Interviewer: What surface of the target, a ferredoxin from Alcaligenaceae, does the binder cover?

Designer: A patch of strands, loops and a short helical stretch, mixing aromatic rings and prolines with charged side chains. All structures and outcomes here are predictions from scoring modelled interfaces, not measurements.

Interviewer: The target sequence is: MTHPRHPDLPLTLPPGVEPYGRSPDFTPDTLPTALQTDHATAAGVWGRLQVQAGRLRYQLAQSPDVSVELAAGESLIIAPEIRHRVAFIEPGQFHIEFCRLPRQGESA

The starting minibinder, 84 residues long, is: MLFTNLTEEQAKRAAEFLRKRYGDKGEVEIVFSKNLGKWFAFFFAKKPLLRIYLRRAAREAVEELRKRGLPVDPSQVLPDPFRR

Modelled complex:
Amino acid sequence: MTHPRHPDLPLTLPPGVEPYGRSPDFTPDTLPTALQTDHATAAGVWGRLQVQAGRLRYQLAQSPDVSVELAAGESLIIAPEIRHRVAFIEPGQFHIEFCRLPRQGESA
Amino acid sequence: MLFTNLTEEQAKRAAEFLRKRYGDKGEVEIVFSKNLGKWFAFFFAKKPLLRIYLRRAAREAVEELRKRGLPVDPSQVLPDPFRR
Repeated sequence: MTHPRHPDLPLTLPPGVEPYGRSPDFTPDTLPTALQTDHATAAGVWGRLQVQAGRLRYQLAQSPDVSVELAAGESLIIAPEIRHRVAFIEPGQFHIEFCRLPRQGESA
Repeated sequence: MLFTNLTEEQAKRAAEFLRKRYGDKGEVEIVFSKNLGKWFAFFFAKKPLLRIYLRRAAREAVEELRKRGLPVDPSQVLPDPFRR
């Protein structure tokens, strides 16, 4: 079994980047079309994509040959502003944890 | 923009407000997360919008919910986690 991550994809979040919200659990019936076409997280916003069931393809928009398939229990880091899309290969469920650096002066 | 961990009533009212006020600027979807037992409301802008504009729209939706007796905590509101 080969590692599902490409060398140009982050393996872990940078130090200090922390969760601040999450998506619903998406299924094939609930995954918005907007996430199945080219999109990105905003500047400074990281995503931790976590698959609970099925199989999901994550594909870079600028380099379509760069894609990763994720099965249950696998995760992937989405770097800010990197355009991508996702699609279910096998029906299942995943969610995204949104992460960022705490704002200056908020972590007193 | 994303509203997290809503009741069904909160999601429907937020979506109703956003569609009525901002429907020409983007698309609104509400999603039920079965495992969480909670609703989420998305606003997907048709084109890139300034962060301050998205924050204003989110504040207006929060105020509408508050006026209807359906308040949300600020931590439930992510004004701009996605773009395009």

What happens when the binder's Glu29 goes to Gln and Arg83 to Glu?

Designer: The calculation strongly disfavors it. Strand residue 29 still touches target Pro32. Loop residue 83 keeps its backbone hydrogen bond to target Ala40 but loses its salt bridge with target Glu81. Bringing two acids together probably hurts, though neither change is tested alone.

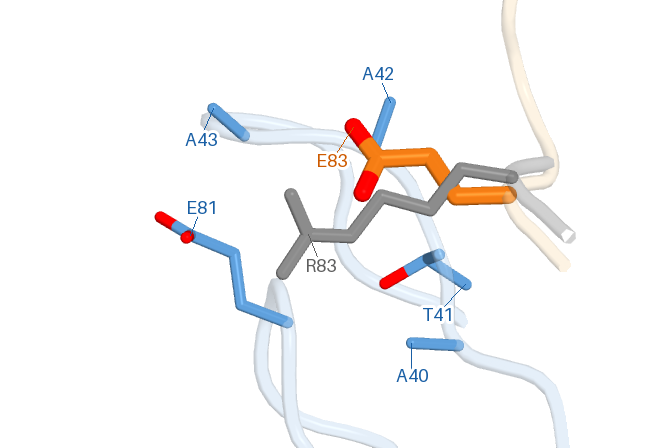
Arg83 to Glu near target Ala40, Ala42 and Glu81, with the old side chain gray, the new orange and target residues blue. These views use one predicted model apiece and draw its polar contacts as dashes; the text goes by what most predictions agree on, which may be fewer bonds.

Interviewer: From the same baseline, Phe42 to Gln and Arg51 to Glu?

Designer: Far inferior by the score, with no reliable placement of the binder. Strand residue Phe42 lies against target Pro24 and Phe26, a nonpolar site that an amide should suit poorly. Helical Arg51 only grazes target Ala43, but its charge reversal may also count.

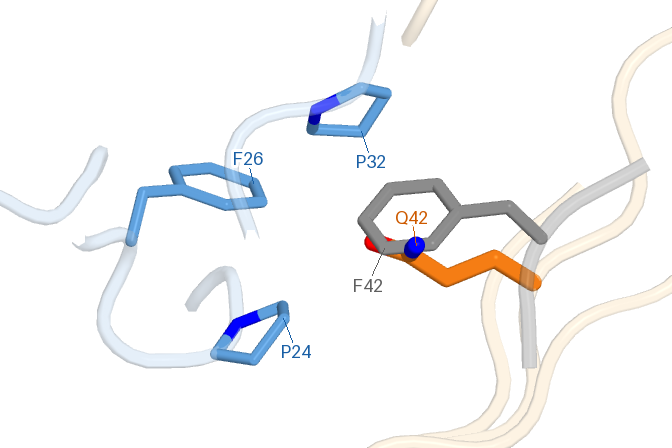
Phe42 to Gln near target Pro24, Phe26 and Pro32.

Interviewer: Asn35 to Lys with Arg83 to Asn?

Designer: Less likely to bind, by the model. Loop residue 35 trades a hydrogen bond to target Gln93 for contact with target Asp25, and binder Ser33 loses its bond to the Asp25 backbone. Asn83 retains the backbone bond to target Ala40, but cannot form the salt bridge.

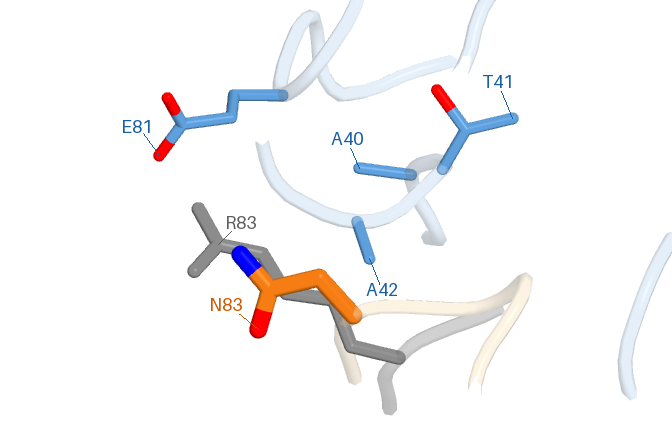
Arg83 to Asn near target Ala40, Ala42 and Glu81.

Interviewer: What about Leu78 to Thr and Phe82 to Leu?

Designer: Heavily disfavored by the calculation. Both are loop residues. Leu78 touches target Tyr20, Gly21 and Phe98, whereas threonine reaches only Tyr20. Leu82 keeps phenylalanine's contacts with target Leu35 and Phe98 and adds Thr41, but binder Leu2 leaves Phe98. Smaller side chains seem to loosen this hydrophobic cluster.

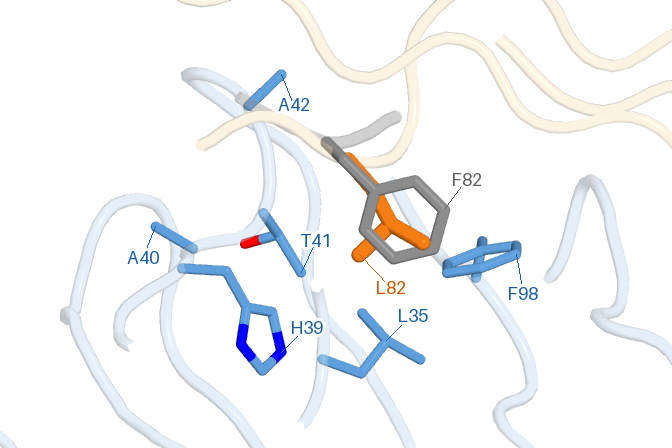
Phe82 to Leu near target Leu35, Thr41 and Phe98.

Interviewer: And Glu29 to Gln with Pro81 to Lys?

Designer: By the model, much less likely to bind, and no dependable complex emerges. Loop residue Pro81 rests on target Phe98 and makes a backbone hydrogen bond with Ala42. A flexible, charged lysine may fit poorly there, although Gln29 could contribute.

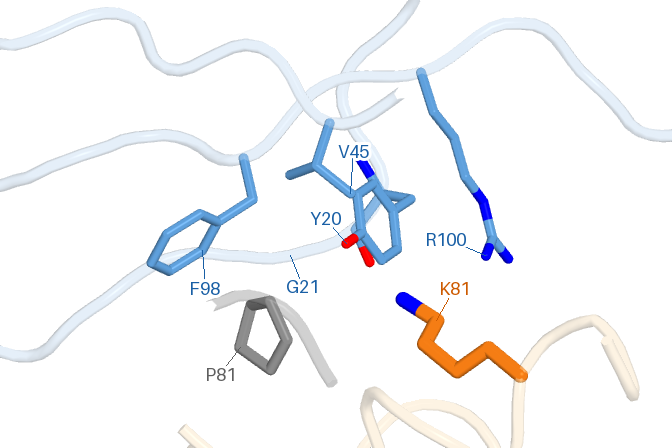
Pro81 to Lys, laid onto the earlier design's pose, near target Tyr20, Val45 and Phe98.

Interviewer: How does a round with Glu29 to Asn and Arg84 to Gln fare?

Designer: It is superior by the score, and both changes enter the baseline. Asn29 still touches target Pro32. The terminal Arg84 brushes target Asp38, His39 and Arg83, while glutamine brushes only the last. Removing charge near that target arginine might help, but the contacts offer no clear explanation.

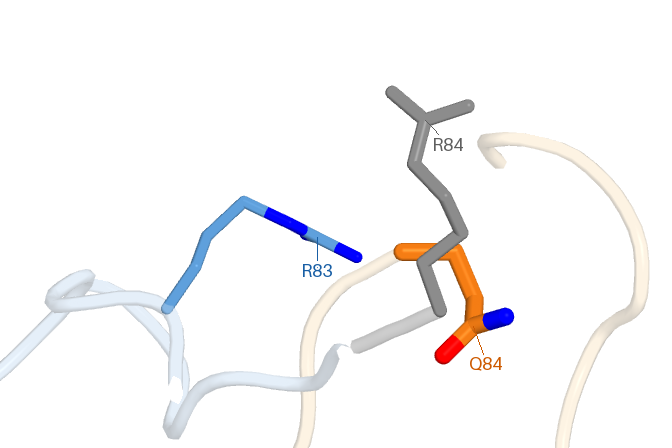
Arg84 to Gln beside target Arg83.

Interviewer: Then Asn35 to Thr and Gln84 back to Arg?

Designer: The calculation disfavors that by a wide margin. In this baseline Asn35 hydrogen-bonds to both target Asp25 and Gln93, and threonine keeps only Gln93. The binder shifts, Arg84 meets target Ala34, and binder Ser33 loses its bond to the Asp25 backbone. Either change could be responsible.

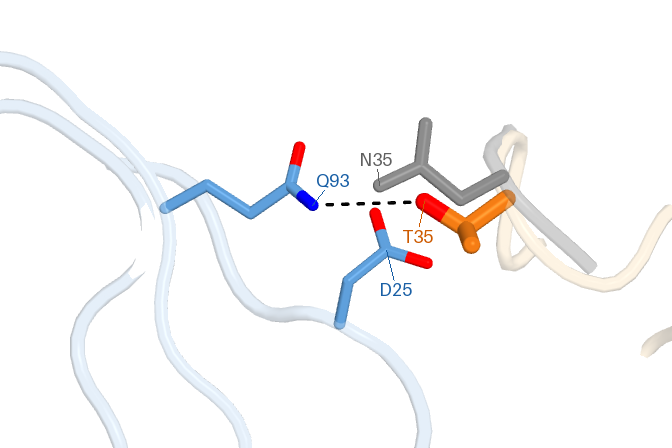
Asn35 to Thr near target Asp25 and Gln93.

Interviewer: Asn35 to Val with Arg51 to Asn?

Designer: Far inferior by the score. Val35 touches target Asp25 and bonds to it through the backbone, but its side chain cannot hydrogen-bond and the Gln93 link disappears. Binder Ser33 again loses its bond to the Asp25 backbone, suggesting that Asn35 supports this polar network. Residue 51 also loses its faint contact with target Ala42 and Ala43.

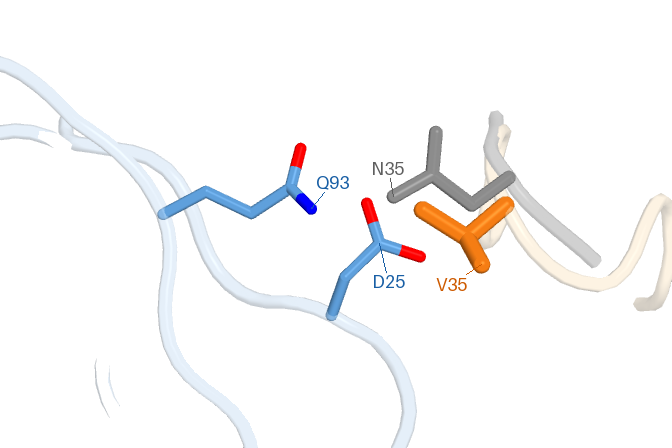
Asn35 to Val near target Asp25 and Gln93.

Interviewer: What comes of Leu2 to Asp and Asn29 to Asp?

Designer: A design much less likely to bind, by the model, which cannot settle on an arrangement. Leu2, on the first strand, touches target Phe98, and Asn29 touches Pro32. Placing acids against those nonpolar rings is plausibly costly.

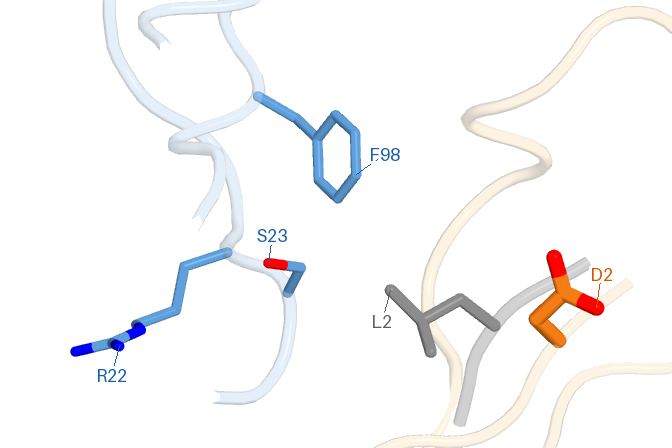
Leu2 to Asp near target Arg22, Ser23 and Phe98.

Interviewer: Arg55 to Lys and Arg83 to Asp?

Designer: Strongly disfavored by the calculation. Helical residue 55 loses only a glancing contact with target Ala108. Asp83 keeps the backbone bond to target Ala40 but gives up contact with Thr41 and the Glu81 salt bridge. As with glutamate and asparagine here, the missing positive charge is a likely cause.

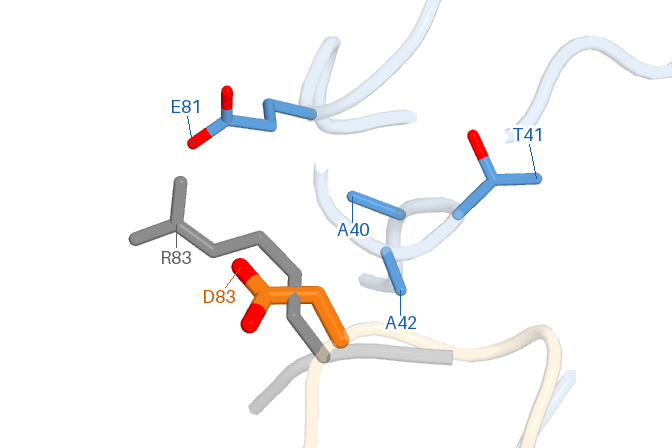
Arg83 to Asp near target Ala40, Thr41 and Glu81.

Interviewer: How about Phe32 to Ala and Arg51 to Gln?

Designer: The score rates it far inferior, and the binder's position becomes uncertain. Strand residue Phe32 only skims target Thr30, as Arg51 does Ala42 and Ala43, so the contacts explain little. Phe32 might support the binder's own fold.

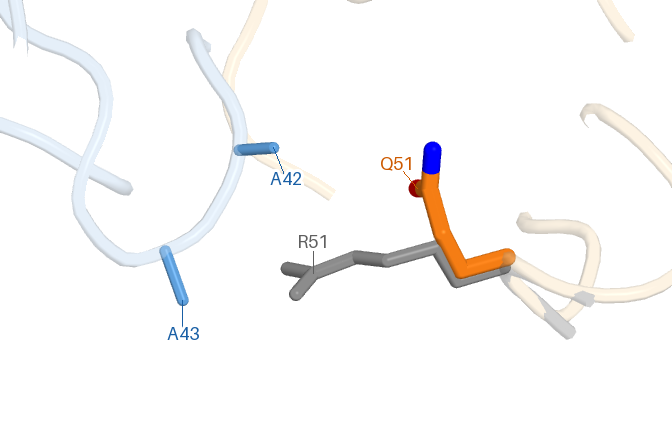
Arg51 to Gln, laid onto the earlier design's pose, near target Ala42 and Ala43.

Interviewer: Asn29 back to Glu, with Phe40 to Tyr?

Designer: Much less likely to bind, by the model. Yet residue 29 still meets target Pro32, and strand residue 40 still meets Ser23 and Pro24. The added hydroxyl or restored charge may be unwelcome, but the contacts do not show why.

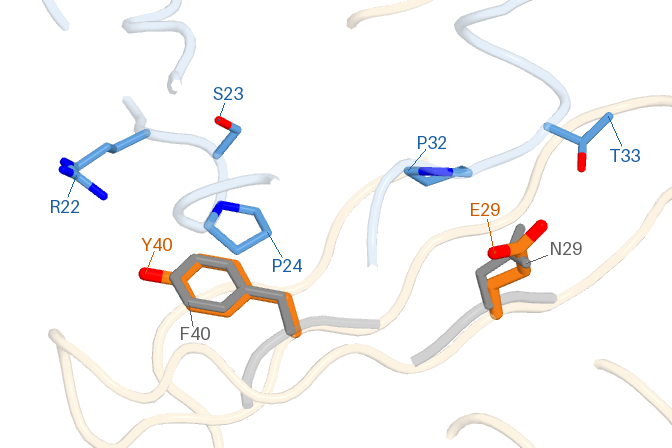
Phe40 to Tyr and Asn29 to Glu near target Ser23, Pro24 and Pro32.

Interviewer: And Phe40 to Met with Leu78 to Pro?

Designer: Sharply disfavored by the calculation, with no trustworthy docking. Methionine lacks the flat ring that lies against target Ser23 and Pro24. Proline constrains the loop where leucine covers target Tyr20, Gly21 and Phe98. Both patches may suffer.

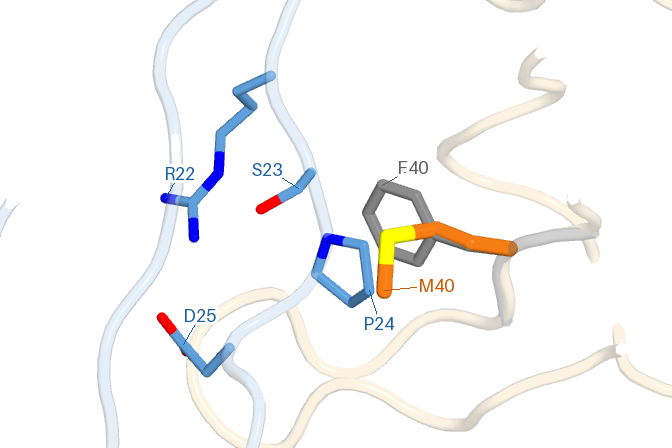
Phe40 to Met, laid onto the earlier design's pose, near target Ser23 and Pro24.

Interviewer: Phe32 to Val and Phe40 to Trp?

Designer: Far inferior by the score, again without a reliable complex. Tryptophan may be too bulky beside target Ser23 and Pro24, and valine removes the ring that skims target Thr30. Alongside the tyrosine and methionine variants, this suggests a close fit for Phe40, though each comes with a second change.

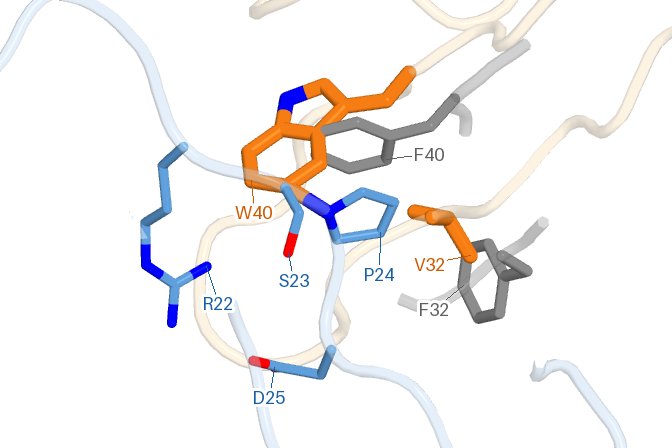
Phe40 to Trp and Phe32 to Val, with target Arg22, Ser23, Pro24 and Asp25.

Interviewer: What about Ser33 to Asp and Lys47 to Arg?

Designer: More likely to bind, by the model, so both join the baseline. Strand residue 33 keeps its contact with target Pro24 and its hydrogen bond to the Asp25 backbone, and gains a salt bridge with target Arg22. That may outweigh the nearby negative charge of Asp25, the lost bond to its side chain, and binder Leu36 leaving Arg22. Loop residue 47 has no lasting target contact either way, but its share is not separated.

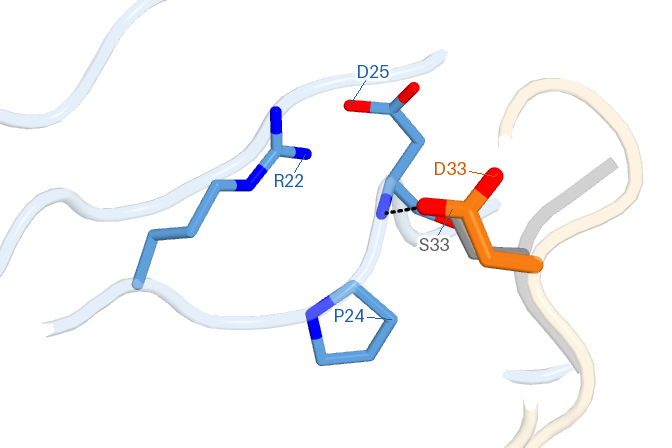
Ser33 to Asp near target Arg22, Pro24 and Asp25.

Interviewer: And Arg13 to Ala with Pro81 to Ser?

Designer: The calculation disfavors it. Helical residue 13 stays off the interface. Ser81 still touches target Phe98, but the backbone bond to Ala42 passes to binder Asp80. Binder Leu2 and Asn29 lose their contacts, and Asp33 its salt bridge. As with lysine, losing proline's rigidity may unsettle the fit.

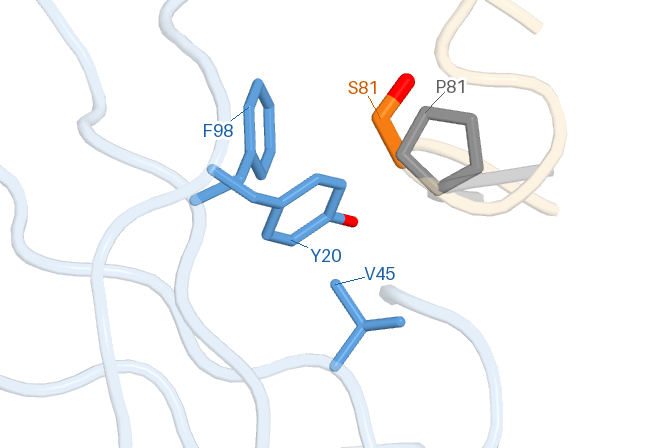
Pro81 to Ser near target Tyr20, Val45 and Phe98.

Interviewer: Which design comes out best overall?

Designer: The one carrying Glu29 to Asn, Ser33 to Asp, Lys47 to Arg and Arg84 to Gln. It is far superior to the start by the score, with a confidently predicted interface. Its sequence is: MLFTNLTEEQAKRAAEFLRKRYGDKGEVNIVFDKNLGKWFAFFFAKRPLLRIYLRRAAREAVEELRKRGLPVDPSQVLPDPFRQ

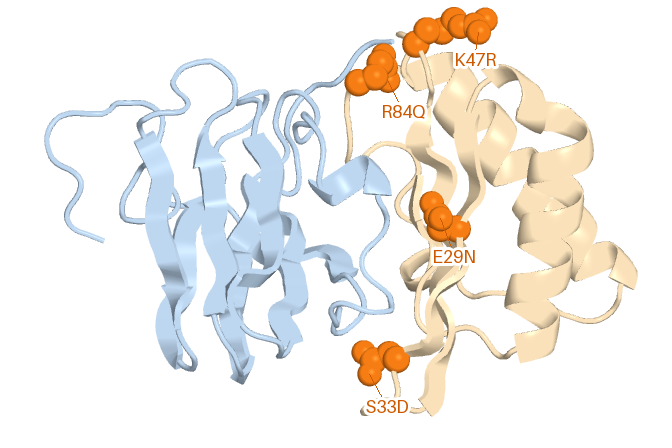
The final complex, with the target pale blue, the binder pale orange and side chains that differ from the start as orange spheres.

Interviewer: So what does this target want from a binder?

Designer: The predictions favor two nonpolar patches. Binder Val31, Phe40, Phe42 and Phe44 cover the target stretch from Ser23 to Leu35, while binder Leu2, Leu78, Pro81 and Phe82 gather around target Phe98. Around these, they favor Asp33 facing target Arg22, Asn35 bonding to target Asp25 and Gln93, and binder Arg83 pairing with target Glu81, plus neutral amides at binder positions 29 and 84.

They argue against adding charge or polarity to those patches, resizing Phe40, or replacing Pro81, Asn35 or Arg83 in the binder. Even its lightly contacting Phe32 and Arg51 look worth keeping. Because the changes come in pairs, each single-position preference remains an inference.